# Designing an antibody against an ankyrin repeat domain-containing protein

This site mixes aromatic rings, polar groups and charges of both signs across helices and loops, so a binder must cover greasy surface without stranding groups that need hydrogen bonds. The target is an ankyrin repeat domain-containing protein from Alphaproteobacteria, and the binder is an antibody Fv.

Target: MLSLEDRRWNQLQDAYGRAANVPGLLRELRSATSPKKGYQDEPWYSLWSSLCHQGDVYTASYAAVPRIVKIAADTRTPIDFSFFQLPAAIEVARRTGRGPEIPTECADDYHRALASLGEAVSLHRNDTWDQSMLLSAMAAQAVAKGHIDVAEAILNLDSDLITKINRLEFN

Starting design: VH: QVQLVQSGAEVKKPGASVKVSCKASGYTFTLYDMHWVRQAPGQGLEWMGYIATRKDYQKYNEKFKGKATMTSDTSASTAYMELSSLRSDDTAVYYCARSNILGGRLDYWGQGTTVTVSS VL: DIVMTQSPSTLSASVGDRVTITCKASQSISYFVAWYQQKPGKAPKLLISDAFILASGVPSRFSGSGSGTEFTLTISSLQPDDFATYFCQQGRNGKFTFGQGTKLEIK

Backbone model:
């Protein structure tokens, strides 16, 4: 996987152009001391904004996924739901035509990271999970198993939609 | 309460420029994208593009590239949209509207700014 | 670009009628559909997000349904305040597109 010190990050694209700032965001993520609320707090706001903006994904998105998954797997304390949600969202976006082809040098590491999402989820199985974490972990597992339509459906769920689904009546 | 307050109506001659403002309040300006939507008289809604206010980055509908220029001033929580080389078919109401960065919907709208282009 | 095609363009109805407005997307957009109501001289107002979810303060006579490529807005019992133009909208690919609108007129 691409080292965070590799100057080739400058040759990858994010939502705003060259992905020169993405390694710094990933370093900040690795040294975070407590869970954050997804896209509302840094570094997650900038990671979401740069890697999955308005649902579009970029070559830097694919390079970042192995790093995000590794940080999730290496962290022994509870983690933010975006550790699972962002990789799942990136793969769903890729599979639905919302991003470029994966660069050759990133492809093997990207696919290995997706395949390992289930293990990363299992390493956190004993954490207390709120609904956001549960849905994100389920979407990540669906991606790891190649069920992209299921992953997409799960990523669209929230409390309001779940409540409406649970109140549907079939006559 | 989230509010988007737009600048007042403008009457312009062909060839002039106009700059519409949209002042936001009641939320953190840099956590949301600001969109611009056009409605010509008697017509439907037409998306013009958005500005990602945290990065001062714009995505334009191709139809409006070179015609519209979107900017923002984060210290004033204000978005701007400028139209250049005005023509009579630029006569419309122009709305600003907010979305989150994940996409999907425009949850709050400004009151609209009428731009009239006539000789 | 994802094209949103609304039908009908104009709908005449009476108070108390059940009305249905349809919106078709040119490709799948999952649940990422919003519906807006616009009264003359006013800004559009969000009615429904995520195909199903009523915005705050929207009366329960409004409902949304659909997924994939076909979506509906239904008003179960039309009230005088509901005579307006209705728009569907998608924004899944970072390019927002609107249906052409449905003008709901009193019969």
């Amino acid at each position: 996987m691409l080292s965070l010190e590799d100057r080739r990050w400058n040759q990858l694209q994010d939502a705003y152009g060259r992905a020169a700032n993405v390694p710094g965001l990933l370093r900040e993520l690795r040294s975070a001391t407590s869970p954050k609320k997804g896209y509302q707090d840094e570094p997650w706001y900038s990671l979401w904004s740069s890697l999955c903006h308005q649902g579009d994904v970029y070559t830097a998105s694919y390079a970042a996924v192995p790093r995000i998954v590794k940080i999730a797997a290496d962290t022994r304390t509870p983690i933010d739901f975006s550790f699972f949600q962002l990789p799942a969202a990136i793969e769903v976006a890729r599979r639905t035509g919302r991003g470029p082809e994966i660069p050759t040098e990133c492809a093997d590491d990207y696919h290995r990271a997706l395949a390992s999402l289930g293990e990363a989820v299992s390493l956190h199985r004993n954490d207390t999970w709120d609904q956001s974490m549960l849905l994100s972990a389920m979407a990540a597992q669906a991606v790891a198993k190649g069920h992209i339509d299921v992953a997409e459906a799960i990523l669209n769920l929230d409390s309001d939609l779940i409540t409406k689904i649970n109140r549907l009546e079939f006559n | 309460q989230v509010q988007l307050v737009q600048s007042g109506a403008e009457v312009k001659k062909p060839g002039a420029s106009v700059k519409v403002s949209c002042k936001a309040s009641g939320y953190t300006f840099t956590l949301y994208d600001m969109h611009w939507v056009r409605q010509a008289p008697g017509q439907g809604l037409e998306w013009m593009g958005y500005i990602a206010t945290r990065k001062d980055y714009q995505k334009y509908n191709e139809k409006f590239k070179g015609k519209a220029t979107m900017t923002s001033d984060t210290s004033a929580s204000t978005a701007y949209m400028e139209l250049s080389s005005l023509r009579s078919d630029d006569t419309a109401v122009y709305y600003c509207a907010r979305s989150n960065i994940l996409g999907g919907r425009l949850d709050y709208w400004g009151q609209g700014t009428t731009v009239t282009v006539s000789s | 670009d994802i094209v949103m095609t609304q039908s009908p363009s104009t709908l005449s109805a009476s108070v108390g009628d059940r009305v249905t407005i349809t919106c078709k997307a040119s490709q799948s957009i999952s649940y990422f559909v919003a519906w807006y109501q616009q009264k003359p001289g006013k800004a559009p107002k969000l009615l429904i997000s995520d195909a199903f979810i009523l915005a705050s303060g929207v009366p329960s006579r409004f409902s949304g349904s659909g997924s994939g490529t076909e979506f509906t807005l239904t008003i179960s019992s039309l009230q005088p305040d509901d005579f307006a133009t209705y728009f569907c909208q998608q924004g899944r690919n970072g390019k927002f597109t609107f249906g052409q609108g449905t003008k709901l007129e009193i019969k």

All structures and binding outcomes here are computed, and none has been tested experimentally. H: and L: mark the binder's heavy and light chains, each numbered sequentially; unprefixed residues are the target's. Each candidate makes swaps in the template, the best design so far.

## Candidate 1

H:Ser99 hydrogen-bonds to Gln54, and L:Ile53 rests on Leu161. L:Arg92 bonds to Thr96 and Glu152 but lies against positively charged Arg98. Would you keep H:Ser99→Asn/L:Ile53→Leu/L:Arg92→Met or drop it?

Result: Keep it; predicted binding improves, and this becomes the template. H:Asn99 adds packing to its Gln54 bond, L:Leu53 grazes Leu161, and L:Met92 lies against Arg98. Relieving charge repulsion may outweigh the lost bonds.

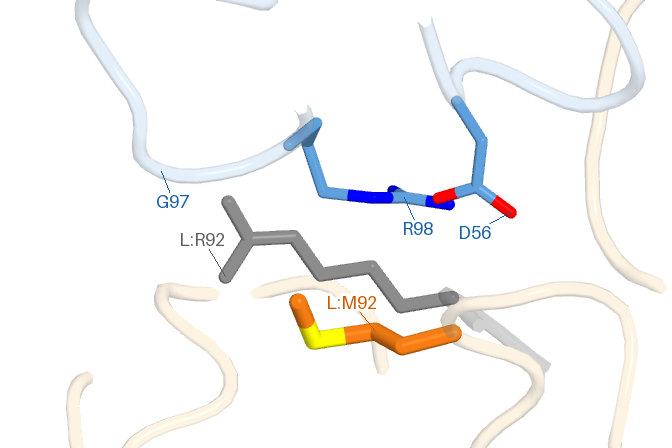
L:Arg92→Met near Asp56, Gly97 and Arg98, with the old binder overlaid on the new pose (old side chain gray, new orange, target blue). These views use one predicted model apiece and draw its polar contacts as dashes; the text goes by what most predictions agree on, which may be fewer bonds.

## Candidate 2

H:Tyr50 contacts His53, H:Ile101 nestles against Tyr45, Ser49 and His53, and L:Gly91 skims Gln54, Asp56 and Arg98. Does H:Tyr50→Ser/H:Ile101→Gln/L:Gly91→Asp raise predicted binding?

Result: It doesn't; it lowers it sharply. H:Ser50 loses contact, and H:Gln101 retains only a backbone bond to Gln54. The salt bridge from L:Asp91 to Arg98 apparently cannot replace the lost packing.

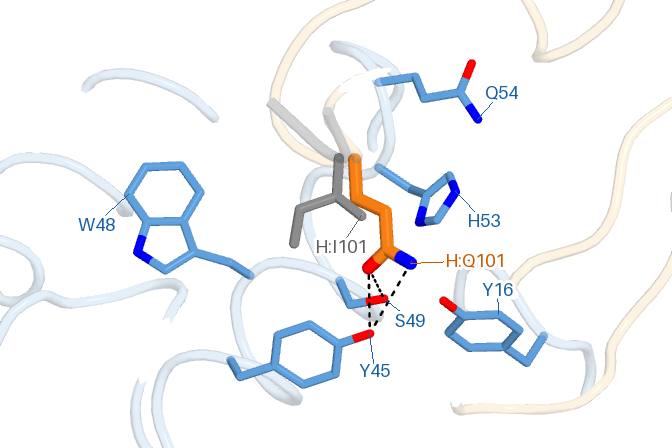
H:Ile101→Gln among Tyr45, Ser49, His53 and Gln54.

## Candidate 3

H:Gly103 grazes Gln54, and L:Ser30 grazes Thr96. Should H:Gly103→Arg/L:Ser30→Tyr be expected to bind worse than the template?

Result: No, it is predicted to bind better, and both swaps carry forward. H:Arg103 hydrogen-bonds to Asn156, while L:Tyr30 covers Thr96 and bonds to Glu152. The longer side chains probably help by reaching new partners.

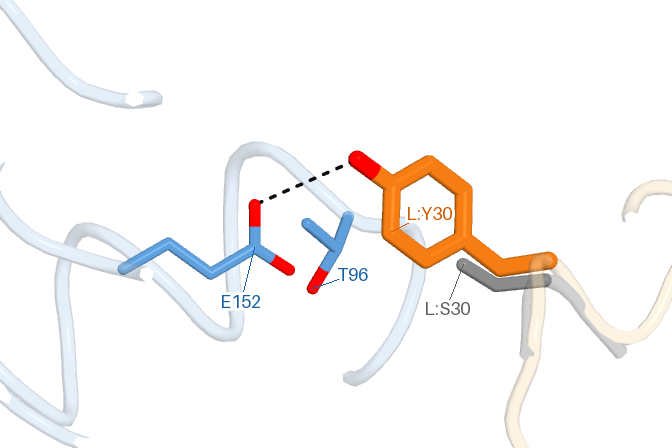
L:Ser30→Tyr beside Thr96 and Glu152.

## Candidate 4

H:Ala52 lightly touches Tyr16, and H:Asn100 skims Tyr39 and Gln54. Is H:Ala52→Glu/H:Asn100→Tyr predicted to bind worse?

Result: Yes, worse. H:Glu52 hydrogen-bonds to Tyr16 and Tyr45, and H:Tyr100 meets Tyr39, but H:Thr30 loses its Tyr45 bond and H:Tyr50 its His53 packing. Burying a charge among rings may cost more than it returns.

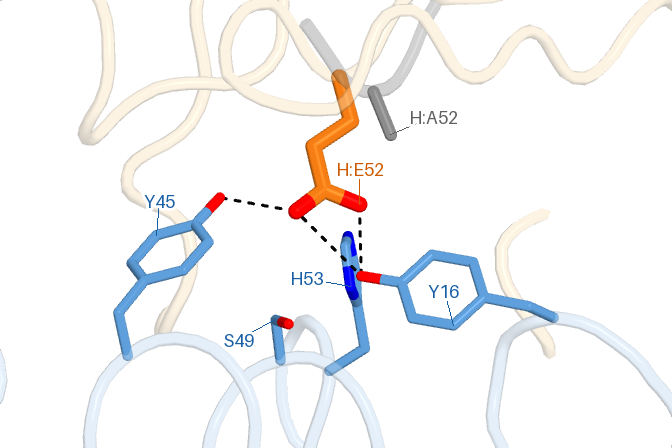
H:Ala52→Glu among Tyr16, Tyr45 and His53.

## Candidate 5

H:Tyr57 leans on Tyr16, and L:Leu54 just reaches Lys164. Would you keep H:Tyr57→Asn/L:Leu54→Gln or drop it?

Result: Drop it; modelled binding suffers. H:Asn57 still contacts Tyr16, and L:Gln54 hydrogen-bonds to Lys164. The contacts do not explain the decline, though an amide may cover Tyr16 less well than a ring.

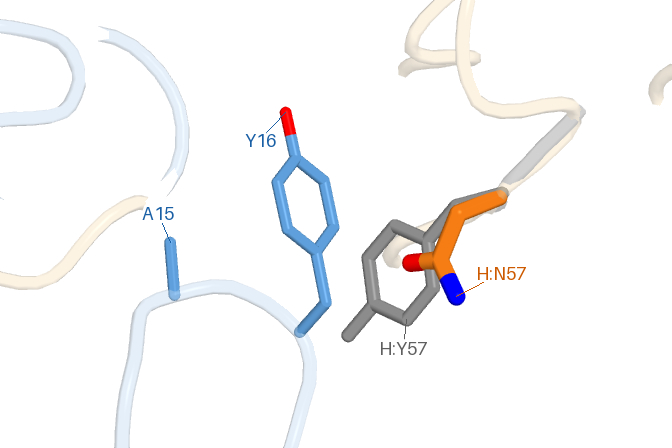
H:Tyr57→Asn beside Ala15 and Tyr16.

## Candidate 6

H:Asp33 hydrogen-bonds to His53 and Gln54, while L:Gly91 skims Gln54, Asp56 and Arg98. Does H:Asp33→Arg/L:Gly91→Tyr raise predicted binding?

Result: It doesn't; it lowers it greatly. The binder cannot be placed reliably, so its contacts are unknown. Two bulky replacements may crowd the Gln54 loop.

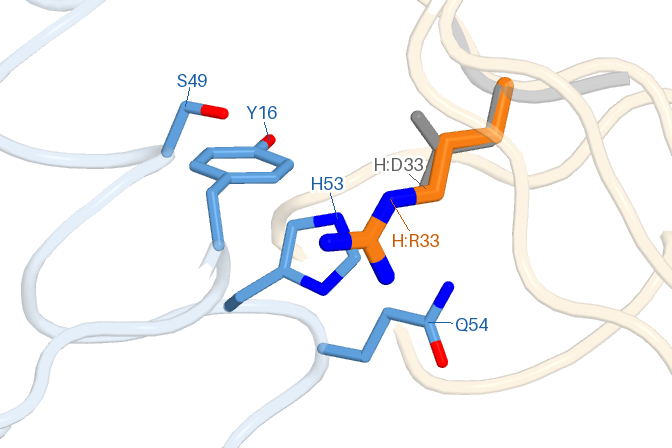
H:Asp33→Arg near His53 and Gln54, with the candidate overlaid on the template's pose.

## Candidate 7

H:Leu102 sits against Tyr39 and Trp48, and L:Phe32 against Thr96 and Arg98. The L:Gly94 backbone bonds to Asp56. Should we expect H:Leu102→Val/L:Phe32→Asp/L:Gly94→Lys to bind worse than the template?

Result: Yes, the prediction is far worse. H:Val102 preserves its contacts, and L:Lys94 adds bonds to His53 and Tyr58. L:Asp32 trades packing for an Arg98 salt bridge, while L:Tyr31 loses its Glu152 bond. Losing the ring or the flexible glycine could be responsible.

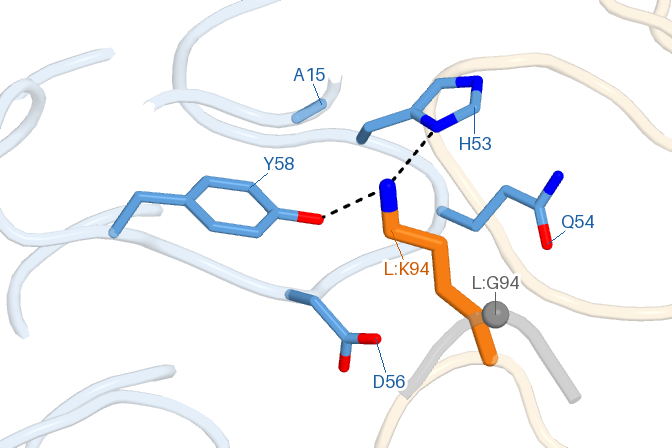
L:Gly94→Lys near His53, Asp56 and Tyr58.

## Candidate 8

H:Asn99 bonds to Gln54, H:Leu102 contacts Tyr39 and Trp48, and L:Met92 contacts Arg98. Is H:Asn99→His/H:Leu102→Gly/L:Met92→Asn predicted to bind worse?

Result: Yes, much worse. H:His99 and L:Asn92 keep their partners, but H:Gly102 holds only its backbone bond to Gly55. Uncovering the aromatic patch is a likely cost.

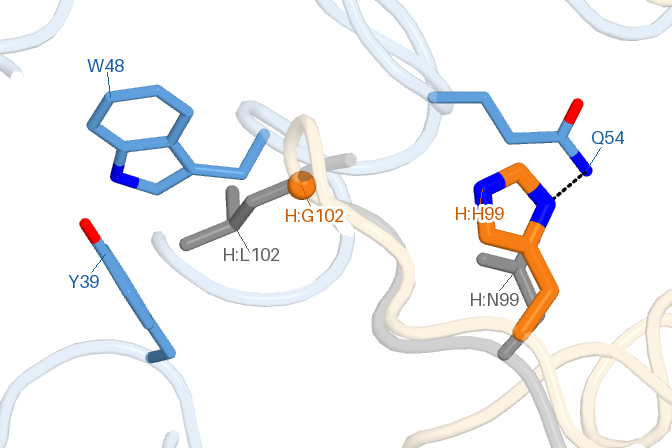
H:Leu102→Gly/H:Asn99→His with Tyr39, Trp48 and Gln54.

## Candidate 9

H:Tyr57 rests on Tyr16, H:Gly104 grazes Gln54, and L:Tyr30 engages Thr96 and Glu152. Would you keep H:Tyr57→Ile/H:Gly104→Arg/L:Tyr30→Phe or drop it?

Result: Drop it; predicted binding suffers badly. H:Ile57 still meets Tyr16, but L:Phe30 lacks the hydroxyl for Glu152. H:Arg104 pairs with Asp56 yet approaches Arg98, and H:Asp33 loses its Gln54 bond. Repulsion and lost hydrogen bonds plausibly combine.

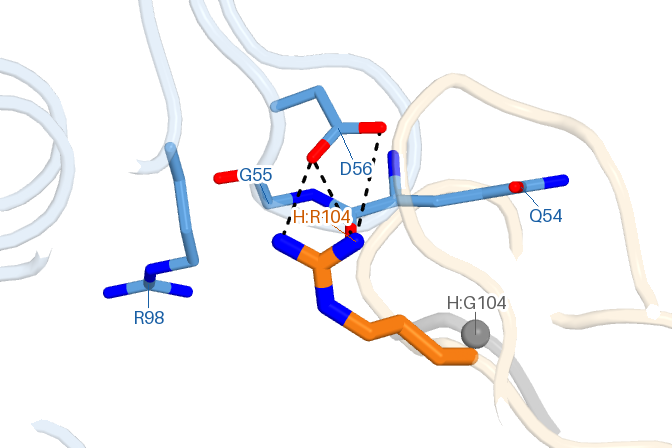
H:Gly104→Arg among Gln54, Gly55, Asp56 and Arg98.

## Candidate 10

H:Arg54 pairs with Glu42 and lies on Tyr45, L:Leu53 skims Asn156 and Leu161, and L:Phe96 contacts Gln54. Does H:Arg54→Lys/L:Leu53→Lys/L:Phe96→Tyr raise predicted binding?

Result: It doesn't; the prediction is about flat, so the template stays. H:Lys54 keeps both partners, L:Lys53 bonds to Asn156, and L:Tyr96 bonds to Gln54. These new hydrogen bonds may merely replace bonds to water.

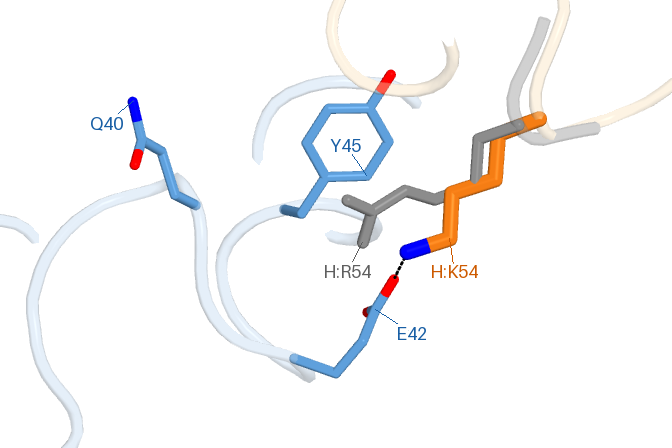
H:Arg54→Lys beside Gln40, Glu42 and Tyr45.

## Candidate 11

H:Lys55 lies along Tyr16, H:Arg103 bonds to Asn156, and H:Gly104 grazes Gln54. Should H:Lys55→Ser/H:Arg103→Tyr/H:Gly104→Leu be expected to bind worse than the template?

Result: Yes, modelled binding is weaker. H:Ser55 scarcely reaches Tyr16, H:Tyr103 gives up Asn156, and H:Leu104 presses on Gln54 and Arg98. Lost Tyr16 packing or the leucine's bulk may be at fault.

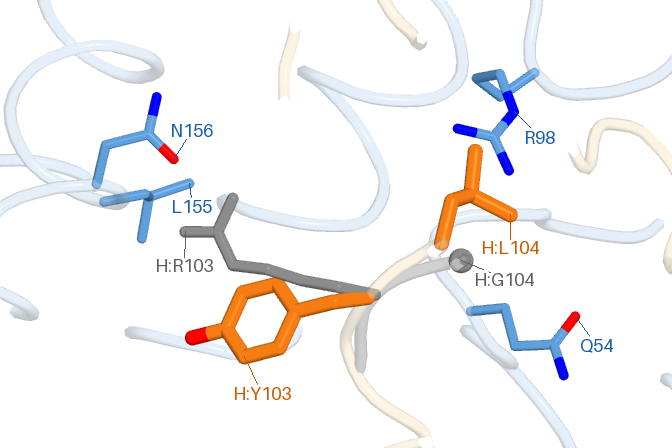
H:Gly104→Leu/H:Arg103→Tyr near Gln54, Arg98 and Asn156.

## Candidate 12

H:Asn99 bonds to Gln54 and H:Arg103 to Asn156, while L:Tyr30 engages Thr96 and Glu152. Is H:Asn99→His/H:Arg103→Gln/L:Tyr30→Ser predicted to bind worse?

Result: Yes, far worse. H:His99 retains Gln54, but H:Gln103 loses Asn156, and L:Ser30 only brushes Thr96. Undoing candidate 3's contacts probably hurts, and histidine, also present in candidate 8, may fit poorly.

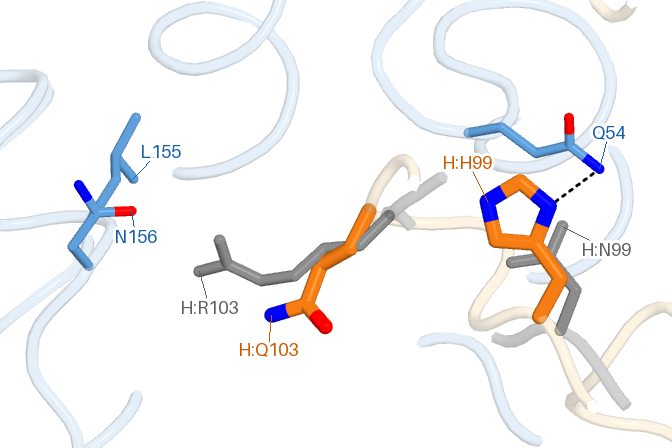
H:Asn99→His/H:Arg103→Gln with Gln54, Leu155 and Asn156.

## Candidate 13

H:Tyr57 contacts Tyr16, and the L:Gly94 backbone bonds to Asp56. Would you keep H:Tyr57→His/L:Gly94→Leu or drop it?

Result: Drop it; computed binding falls steeply. Both contacts survive, and L:Leu94 adds packing against Gln54 and Asp56, but H:Tyr50 slips off His53. The contacts hardly explain so large a fall; replacing glycine may strain the loop.

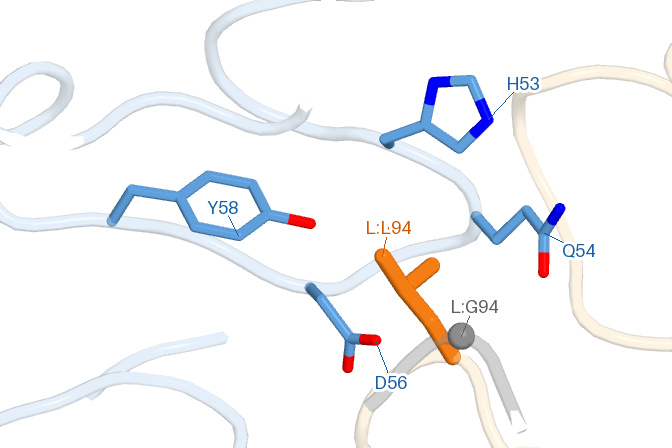
L:Gly94→Leu near His53, Gln54 and Asp56.

## Candidate 14

H:Tyr32 grazes Tyr45, L:Gly91 skims Gln54, Asp56 and Arg98, and L:Phe96 rests on Gln54. Does H:Tyr32→Phe/L:Gly91→Arg/L:Phe96→Ser raise predicted binding?

Result: It doesn't; it lowers it. H:Phe32 and L:Ser96 make no lasting contact. L:Arg91 pairs with Asp56 but sits near Arg98, so repulsion may compound the loss of ring packing.

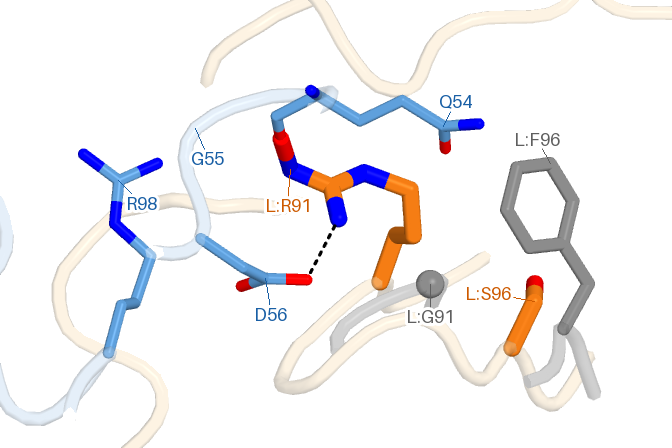
L:Gly91→Arg/L:Phe96→Ser around Gln54, Asp56 and Arg98.

## Candidate 15

H:Arg103 bonds to Asn156, H:Gly104 grazes Gln54, and L:Phe32 covers Thr96 and Arg98. Should we expect H:Arg103→Tyr/H:Gly104→Ala/L:Phe32→Tyr to bind worse than the template?

Result: No, it is predicted to bind better and becomes the template. L:Tyr32 keeps its packing and adds hydrogen bonds to Thr96 and Glu152, while H:Ala104 tucks against Gln54. These small additions seem to outweigh the Asn156 bond that H:Tyr103 gives up.

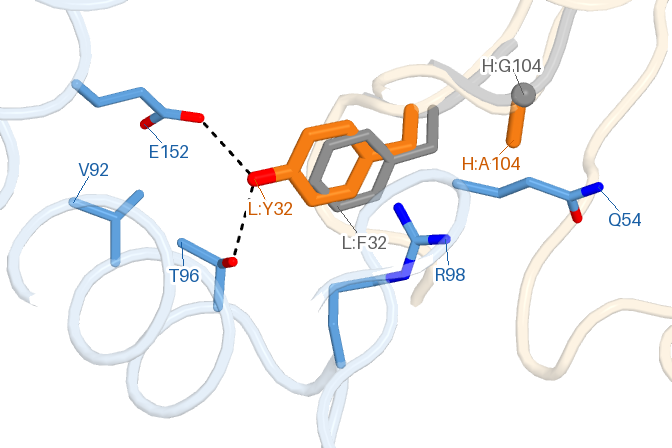
L:Phe32→Tyr/H:Gly104→Ala with Gln54, Thr96, Arg98 and Glu152.

## What this target wants

Candidate 15, which inherits from candidates 1 and 3, is the best overall. Its interface is confidently modelled, and it is predicted to bind far better than the start.

Final design: VH: QVQLVQSGAEVKKPGASVKVSCKASGYTFTLYDMHWVRQAPGQGLEWMGYIATRKDYQKYNEKFKGKATMTSDTSASTAYMELSSLRSDDTAVYYCARNNILYARLDYWGQGTTVTVSS VL: DIVMTQSPSTLSASVGDRVTITCKASQSIYYYVAWYQQKPGKAPKLLISDAFLLASGVPSRFSGSGSGTEFTLTISSLQPDDFATYFCQQGMNGKFTFGQGTKLEIK

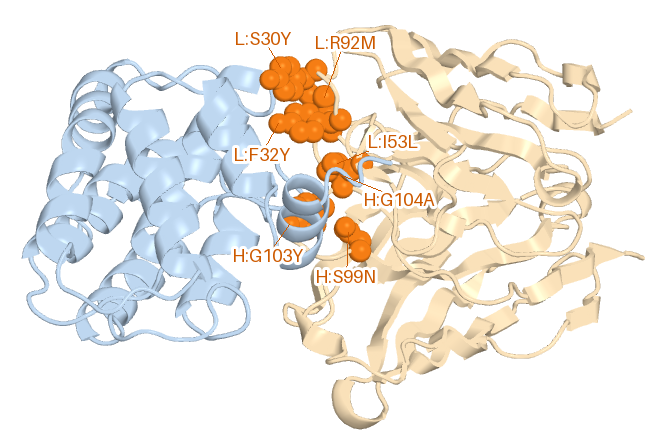
The whole final complex, with the target pale blue, the binder pale orange and side chains that differ from the start as orange spheres.

Because swaps always come in groups, preferences at single positions are inferences. The predictions favor hydrophobic side chains at H:101 and H:102, covering Tyr39, Tyr45 and Trp48 while their backbones bond to Gln54 and Gly55. Around His53 and Gln54, they favor compact polar H:Asp33 and H:Asn99, small H:Ala104, and the rings of H:Tyr50 and L:Phe96.

They also favor H:Tyr57 against Tyr16, a positive charge at H:54 for Glu42, tyrosines at L:30 to L:32 for Thr96 and Glu152, and neutral L:Met92 beside Arg98.

They disfavor trading packing for polar contacts, placing arginine close to Arg98, and adding bulk at H:104, L:91 or L:94, even where that brings a new hydrogen bond or salt bridge.